Interviewer: Which surface of the target does this binder cover?

Designer: It lies across a sheet of strands on YigI, a bacterial medium/long-chain acyl-CoA thioesterase. The surface mixes aliphatic and aromatic side chains with threonines and a glutamate. All structures and outcomes here are computed rather than measured, so real binding may differ.

Interviewer: The target sequence is: MSKEFKAKDPNYLDRVHKIFHQANFINLLEIQIDSVAPGELNSFVEIKDKHLQQNGYVHAGVISTLADHSAGGAAGTLVGEKQVVLTLEFKINLLRTGIGNRLRCEAKVFYHGATVIVVNSDVYAIHRNREKHIARATVTMMAVVGSQYSGG

The starting minibinder, 80 residues long, is: GGGGGLSESQRINADNSDPEQKRLDKELAKAARKYFKEARKVASHEATPEEIKRYEEALAKMRAANEKFLETLRRLAAER

This is the structural model for those sequences.
Amino acid sequence: MSKEFKAKDPNYLDRVHKIFHQANFINLLEIQIDSVAPGELNSFVEIKDKHLQQNGYVHAGVISTLADHSAGGAAGTLVGEKQVVLTLEFKINLLRTGIGNRLRCEAKVFYHGATVIVVNSDVYAIHRNREKHIARATVTMMAVVGSQYSGG
Amino acid sequence: GGGGGLSESQRINADNSDPEQKRLDKELAKAARKYFKEARKVASHEATPEEIKRYEEALAKMRAANEKFLETLRRLAAER
């Protein structure tokens, strides 16, 4: 099951890394890629004061951004060189508060069809070498030709 | 679906061979393209009431198509 996905673009790894960091907001949040494989992207962010909401927990916006952007990267491994992935809609369940020194996200493609791609993103907070599952997102995405959606 | 069935046993990658899922993929893609077209119009300028109405209709259709798509996808995954 885990090796059923194959990349269409032999240069998918470099392309996904480049596109992932073209988003200024991702760089502002200091979200990083840990690893990439066909249909998968693992990412992380070191928790700093700028990521915290007013009560000292990681802001839900940070968790949501990590989950959605990582899902786009995972889906991006499976599309062609001239395609981009656009999020249609996603739902995130916030399971536990984000407490710790690091968040990590596992984004795994669940469905890859002719146009639609569905990704599950799981976010974990790491604290003193323990991790807790703090969020789950199901992200519905569409593969489209990139030249028509560059403003997007 | 406990932790053991999360990612790998629940993946659907059989070349999207299920006819119902393939049909819903196409329907969702069509609704999503219409939604993006109407969303771009209302985002690019001060939208008229008619433009807003078309956007709202396209949004509702896309969301309904996605809900049906995801329900079917989850049902098929559970049957395996």

That is our first parent sequence, and all edits are in the binder. In helix 1, R11 rests on target F5 and forms a salt bridge with target E40. What does R11M do?

Designer: Computed binding holds level, and the parent sequence stays. Methionine keeps the contact with F5 but cannot pair with E40, which suggests that the salt bridge adds little.

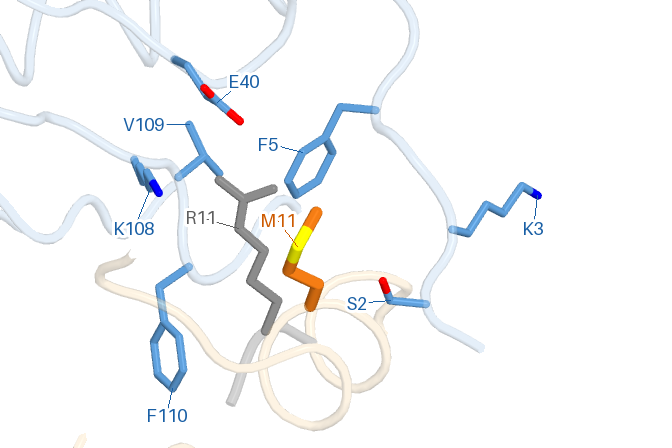
R11M near target F5, E40 and F110, with the old side chain gray, the new one orange and target residues blue. These views use one predicted model apiece and draw its polar contacts as dashes; the text goes by what most predictions agree on, which may be fewer bonds.

Interviewer: One variant combines L6T, L28F and N66G. Loop residue L6 has no stable contact, L28 in helix 2 meets target L88 and V116, and N66 in helix 3 hydrogen-bonds to target E89 and T140.

Designer: The modelled interface deteriorates. F28 also reaches target T140, but neither T6 nor G66 holds a contact. Binder R63 loses its salt bridge to target E89, and binder L70 leaves target V118. The blame cannot be divided among the edits.

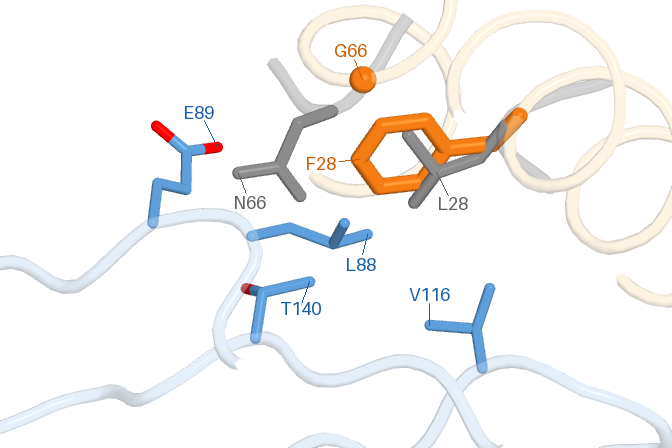
L28F and N66G beside target L88, E89, V116 and T140.

Interviewer: What about M62Q, N66R and F69A, all in helix 3? M62 touches target L88, N66 bonds to target E89 and T140, and F69 lies against target Y111, V116 and V118.

Designer: Computed binding goes down sharply, and the binder can no longer be placed reliably. Removing hydrophobic packing while adding a long charged side chain is a plausible cause, though there are no trustworthy new contacts to check.

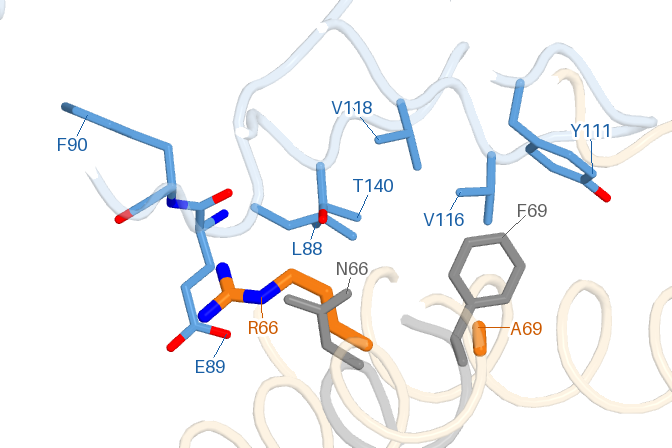
N66R and F69A, overlaid on the parent's pose, near target E89, Y111, V116, V118 and T140.

Interviewer: Take L6W, N13Y and A77Y together. L6 has no regular partner, N13 in helix 1 bonds to the backbone of target E4, and A77 in helix 3 touches target F110.

Designer: The prediction hardly moves, so these edits are left behind. W6 finds target E106, Y13 covers target M1, S2 and F5, and Y77 stays on F110. Additional contacts need not mean a better interface.

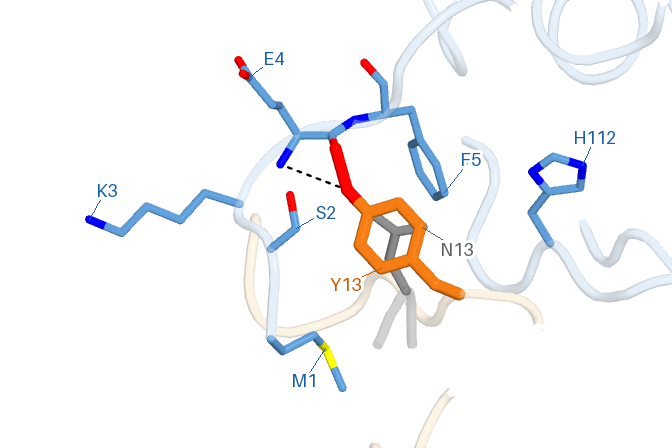
N13Y among target residues M1 to F5 and H112.

Interviewer: In helix 3, L70 sits against target V118. How does L70F fare?

Designer: Computed binding goes down. The ring keeps V118 and adds target T138, but binder N66 lets go of target T140, and binder R63 of target E89. The extra bulk may disturb how this helix settles on the sheet.

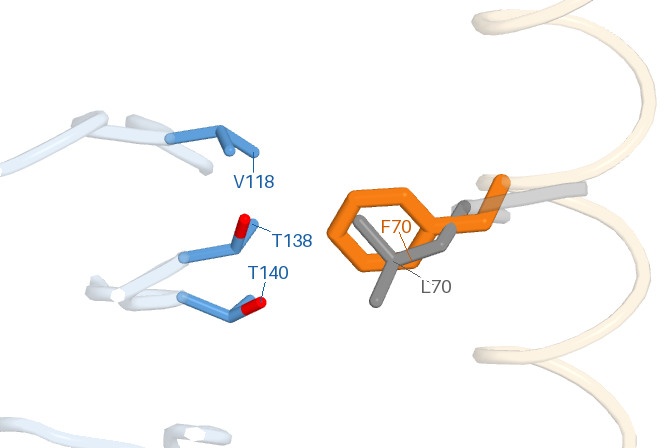
L70F with target V118, T138 and T140.

Interviewer: N13D puts a charge on the residue that bonds to the backbone of target E4. What follows?

Designer: The modelled interface is about as good as before. D13 only grazes target F5 and H112. Binder I12 gains a backbone hydrogen bond with H112, while binder D25 loses its bond to the backbone of target T115. The bond to E4 looks dispensable.

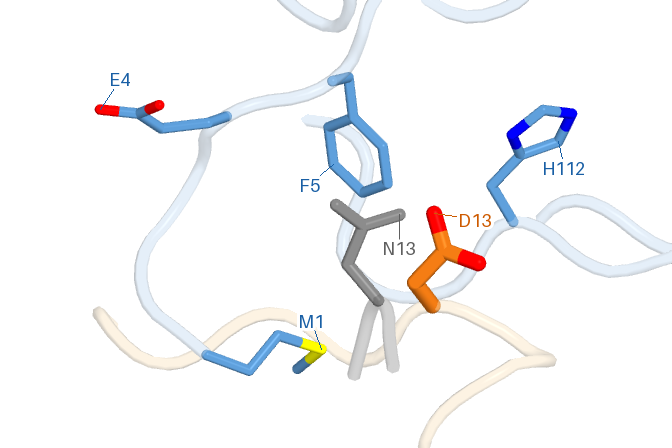
N13D near target M1, E4, F5 and H112.

Interviewer: And N13Y alone, replacing that same asparagine with a ring?

Designer: Again computed binding is essentially unchanged. The binder shifts, with Y13 lying along target K3, E4 and F5, while binder R11 gives up target F5 and E40. Helix 1 seems to trade one set of contacts for a comparable one.

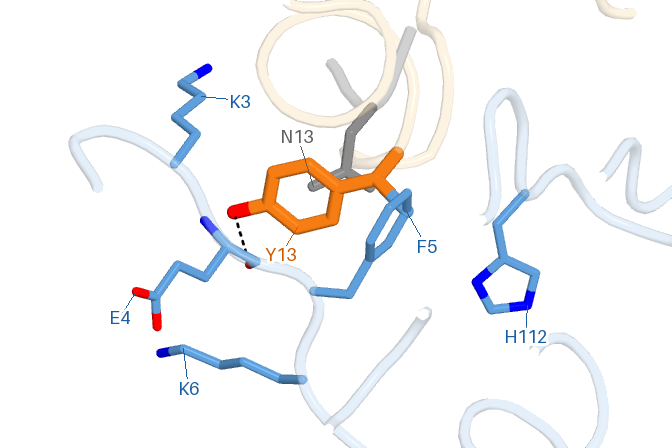
N13Y beside target K3, E4, F5 and K6.

Interviewer: Suppose G2D, N13K and N16P come together. Loop residue G2 has no lasting contact, N13 has its bond to target E4, and N16 in helix 1 brushes target Y111, G113 and A114.

Designer: The result is a draw with the parent sequence. The pose moves, D2 stays unengaged, and K13 and P16 touch the target only lightly. Since even a helix-breaking proline is tolerated in this combination, the exact shape of helix 1 may matter little.

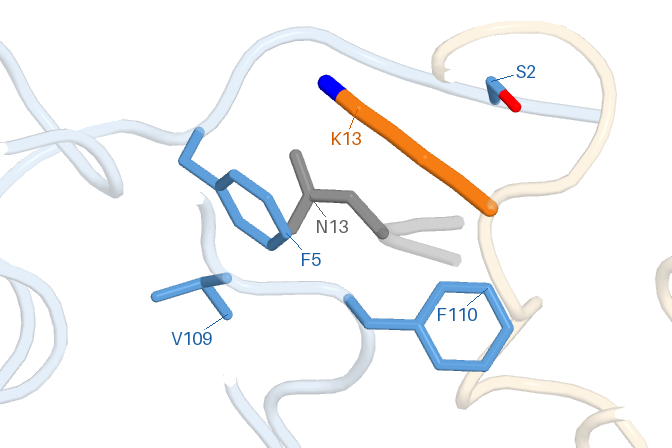
N13K near target S2, F5, V109 and F110, with the old binder overlaid on the new pose.

Interviewer: Binder F69 covers target Y111, V116 and V118. What happens with F69R?

Designer: The modelled interface deteriorates. Arginine touches Y111 and hydrogen-bonds to it, but abandons both valines. Binder Q21 comes off Y111, and binder D25 loses its bonds to Y111 and the backbone of target A114. A charged group probably suits this hydrophobic patch poorly, and it may compete with D25 for the tyrosine.

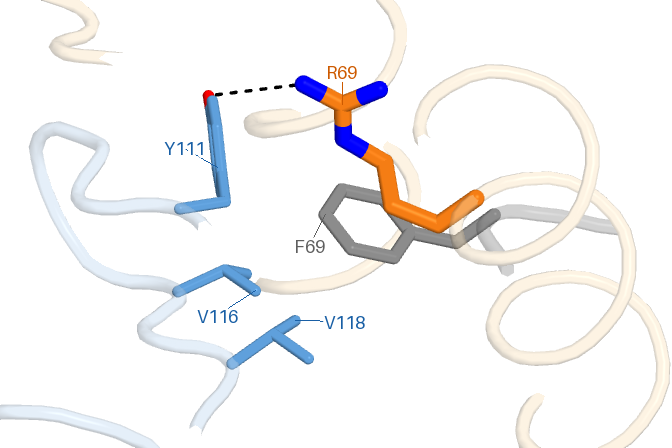
F69R with target Y111, V116 and V118.

Interviewer: Back at R11, with its contacts to target F5 and E40, what does R11V give?

Designer: No appreciable change in computed binding. Valine retains F5 without the salt bridge, as methionine does, so a modest nonpolar contact appears to serve equally well.

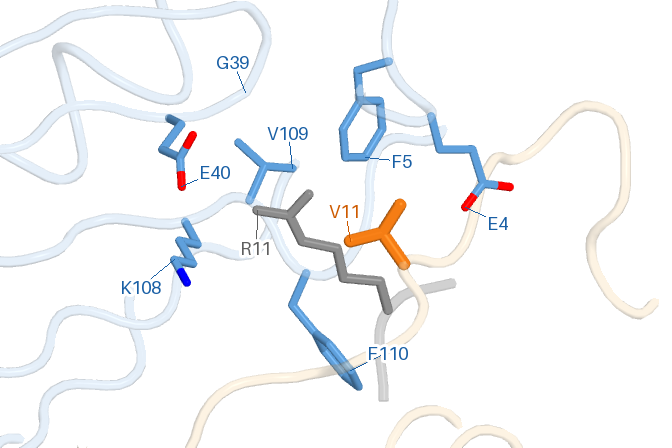
R11V near target F5, G39, E40 and F110.

Interviewer: L28 rests on target L88 and V116. How about L28Y?

Designer: With tyrosine, computed binding goes down. It keeps both contacts and extends to target T140, while binder N66 loses T140 and binder R63 loses target E89. Phenylalanine reaches the same threonine in the earlier combination, so a ring here may crowd helix 3.

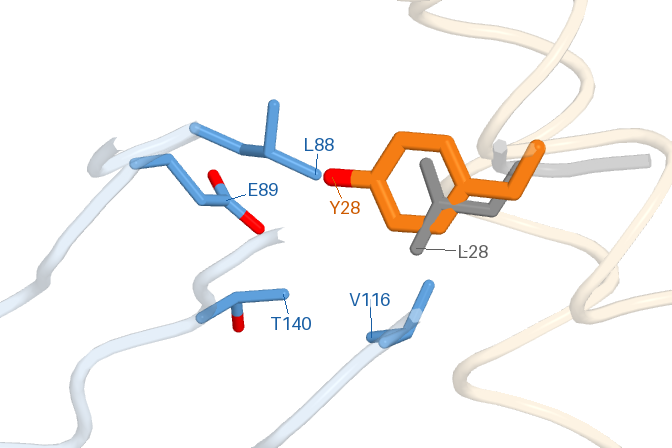
L28Y beside target L88, E89, V116 and T140.

Interviewer: N66T changes the residue that hydrogen-bonds to target E89 and T140. What is predicted?

Designer: The variant comes out about even. Threonine leans on E89 without either hydrogen bond, and binder R63 loses its salt bridge. Gains elsewhere, binder I12 with target H112 and binder D25 with target Y111, may compensate. Losing these polar links therefore seems insufficient by itself to explain the earlier declines.

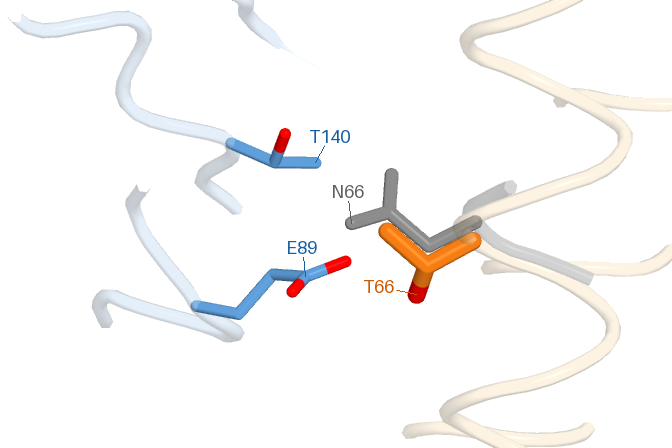
N66T with target E89 and T140.

Interviewer: And N66Y, facing the same target pair?

Designer: Here the modelled interface deteriorates, although tyrosine touches and hydrogen-bonds to both. Binder R63, L70 and D25 lose their links to target E89, V118 and A114, respectively. Given that threonine is tolerated, the likely problem is size.

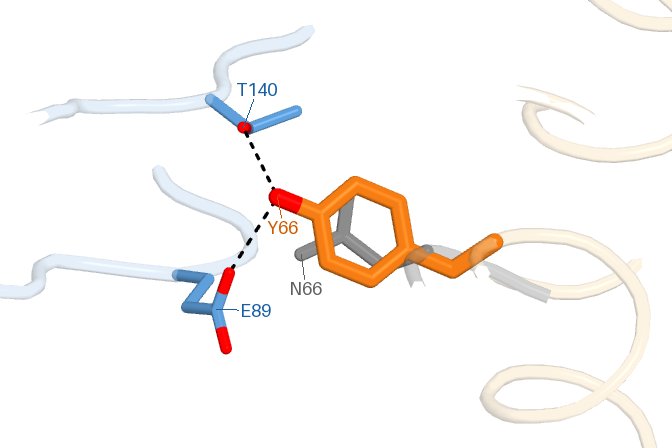
N66Y with target E89 and T140.

Interviewer: The parent sequence is still the starting one. In helix 2, R33 lies against target M142. What does R33Y do?

Designer: Computed binding goes up, and this variant becomes the parent sequence. Y33 keeps M142 and adds target V144 and Y149, while binder R11 and I12 gain bonds to the target backbone. A broad ring probably matches this largely nonpolar patch better than a flexible, charged arginine.

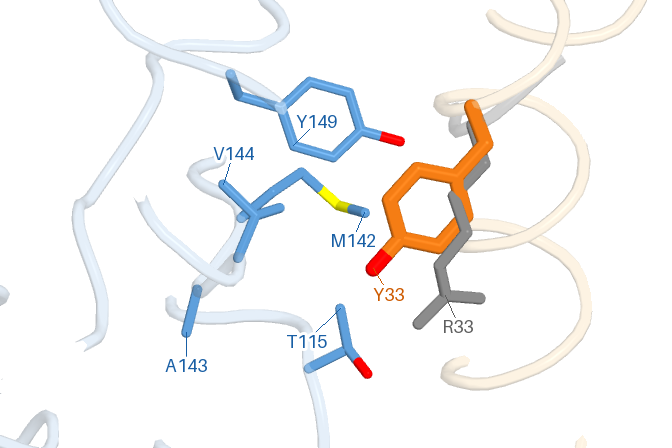
R33Y near target T115, M142, V144 and Y149.

Interviewer: In this parent sequence, Q10 in helix 1 only skims target F110. What about Q10E?

Designer: The modelled interface neither improves nor deteriorates noticeably, and Q10 stays. Glutamate sits more fully against F110, but its charge has no evident partner.

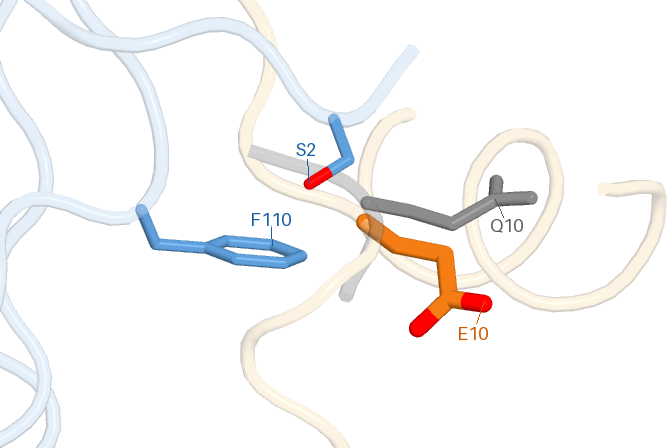
Q10E beside target S2 and F110.

Interviewer: R11 now touches target F5, pairs with target E40 and bonds to the backbone of target G39 and V109. How does R11S compare?

Designer: Computed binding stays about where it is, so the edit is not kept. Serine contacts target F5 and F110 with none of those polar links. With methionine, valine and serine all tolerated, this position appears undemanding.

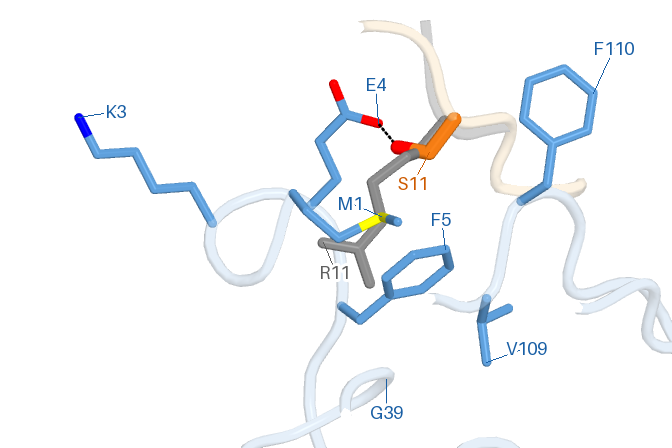
R11S near target F5, G39, V109 and F110.

Interviewer: F36 in helix 2 presses on target L86 and L88. What comes of F36L?

Designer: The modelled interface improves, and L36 joins Y33 in the parent sequence. Leucine touches target Y149 instead. Binder N66 and L70 gain packing against target E89 and T138, respectively, while some contacts lapse, including binder L28 with target L88. A smaller side chain may let the helices settle differently, but the contacts offer no clear explanation.

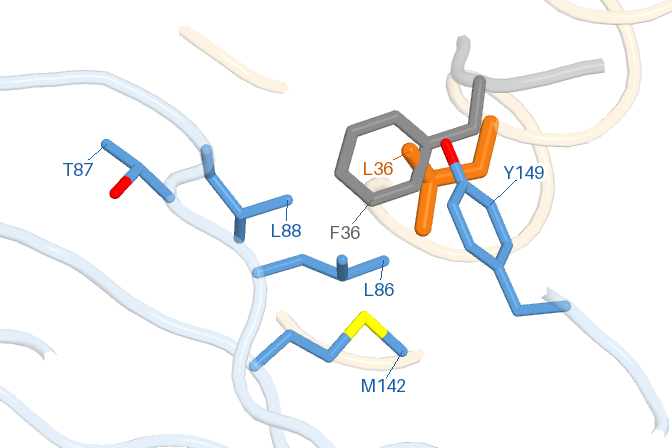
F36L among target L86, L88, M142 and Y149.

Interviewer: Consider I12R, A29V and A32G. I12 in helix 1 now only brushes target F5 and F110. In helix 2, A29 meets target T115, and A32 meets target L88 and M142.

Designer: Computed binding goes up, and all three edits are carried forward. R12 has no persistent contact, V29 stays on T115, and G32 scarcely reaches L88 and M142. The pose shifts, bringing binder Y33, Y35 and L36 against target V144, L88 and L86, respectively. Helix 2 may fit the sheet better, though no single edit can take the credit.

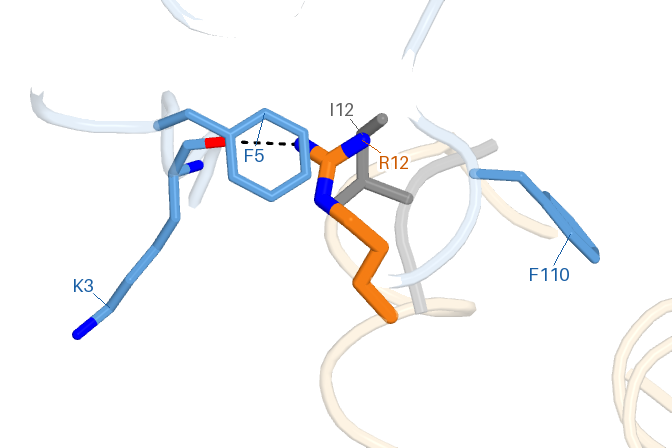
I12R near target K3, F5 and F110, with the old binder overlaid on the new pose.

Interviewer: What of Y35I, R63Y and L73M? Y35 in helix 2 touches target L88. In helix 3, R63 pairs with target E89, and L73 lies on target F110, Y111 and V118.

Designer: The modelled interface deteriorates badly, and the edits are dropped. M73 keeps leucine's partners, but I35 loses hold of the target and Y63 touches E89 without a salt bridge. As the pose shifts, binder Y33 leaves target T115 and binder L36 leaves target L88. Looser packing along helix 2 may contribute, but the edits' effects cannot be separated.

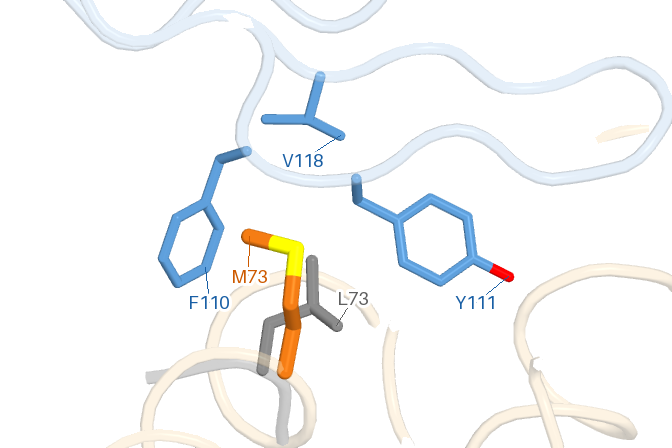
L73M with target F110, Y111 and V118.

Interviewer: Which design comes out best overall?

Designer: The one carrying I12R, A29V, A32G, R33Y and F36L, with a confidently modelled interface and computed binding far above that of the start. Its sequence is: GGGGGLSESQRRNADNSDPEQKRLDKELVKAGYKYLKEARKVASHEATPEEIKRYEEALAKMRAANEKFLETLRRLAAER

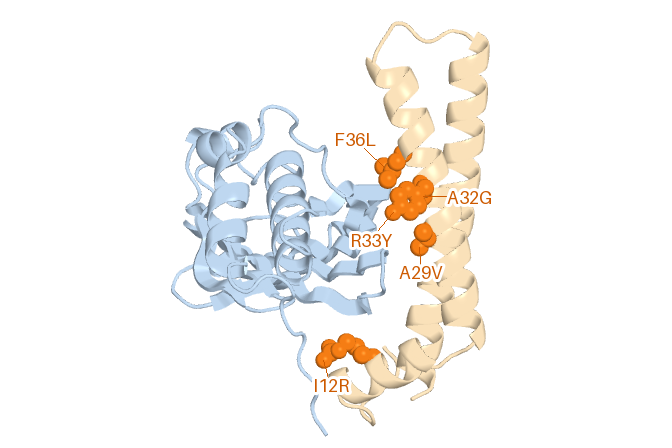
The final complex, with the target pale blue, the binder pale orange and side chains that differ from the start as orange spheres.

Interviewer: So what does this target want from a binder?

Designer: The predictions favor close hydrophobic packing from helices 2 and 3. On helix 2, that means tyrosine at 33 over target M142 and V144, and leucines at 28 and 36 around target V116, L88 and L86. Binder V29 rests on target T115, and binder Y35 and M62 also cover L88, though their separate contributions are unknown.

On helix 3, they favor nonpolar F69, L70 and L73 over the patch around target F110, Y111, V116 and V118, with a compact asparagine or threonine at 66. The best design also keeps binder D25 bonded to target Y111 and binder R63 paired with target E89. Helix 1 appears permissive at positions 10, 11 and 13. The predictions argue against aromatic rings at binder positions 28, 66 and 70, and against replacing the ring at 69 with arginine.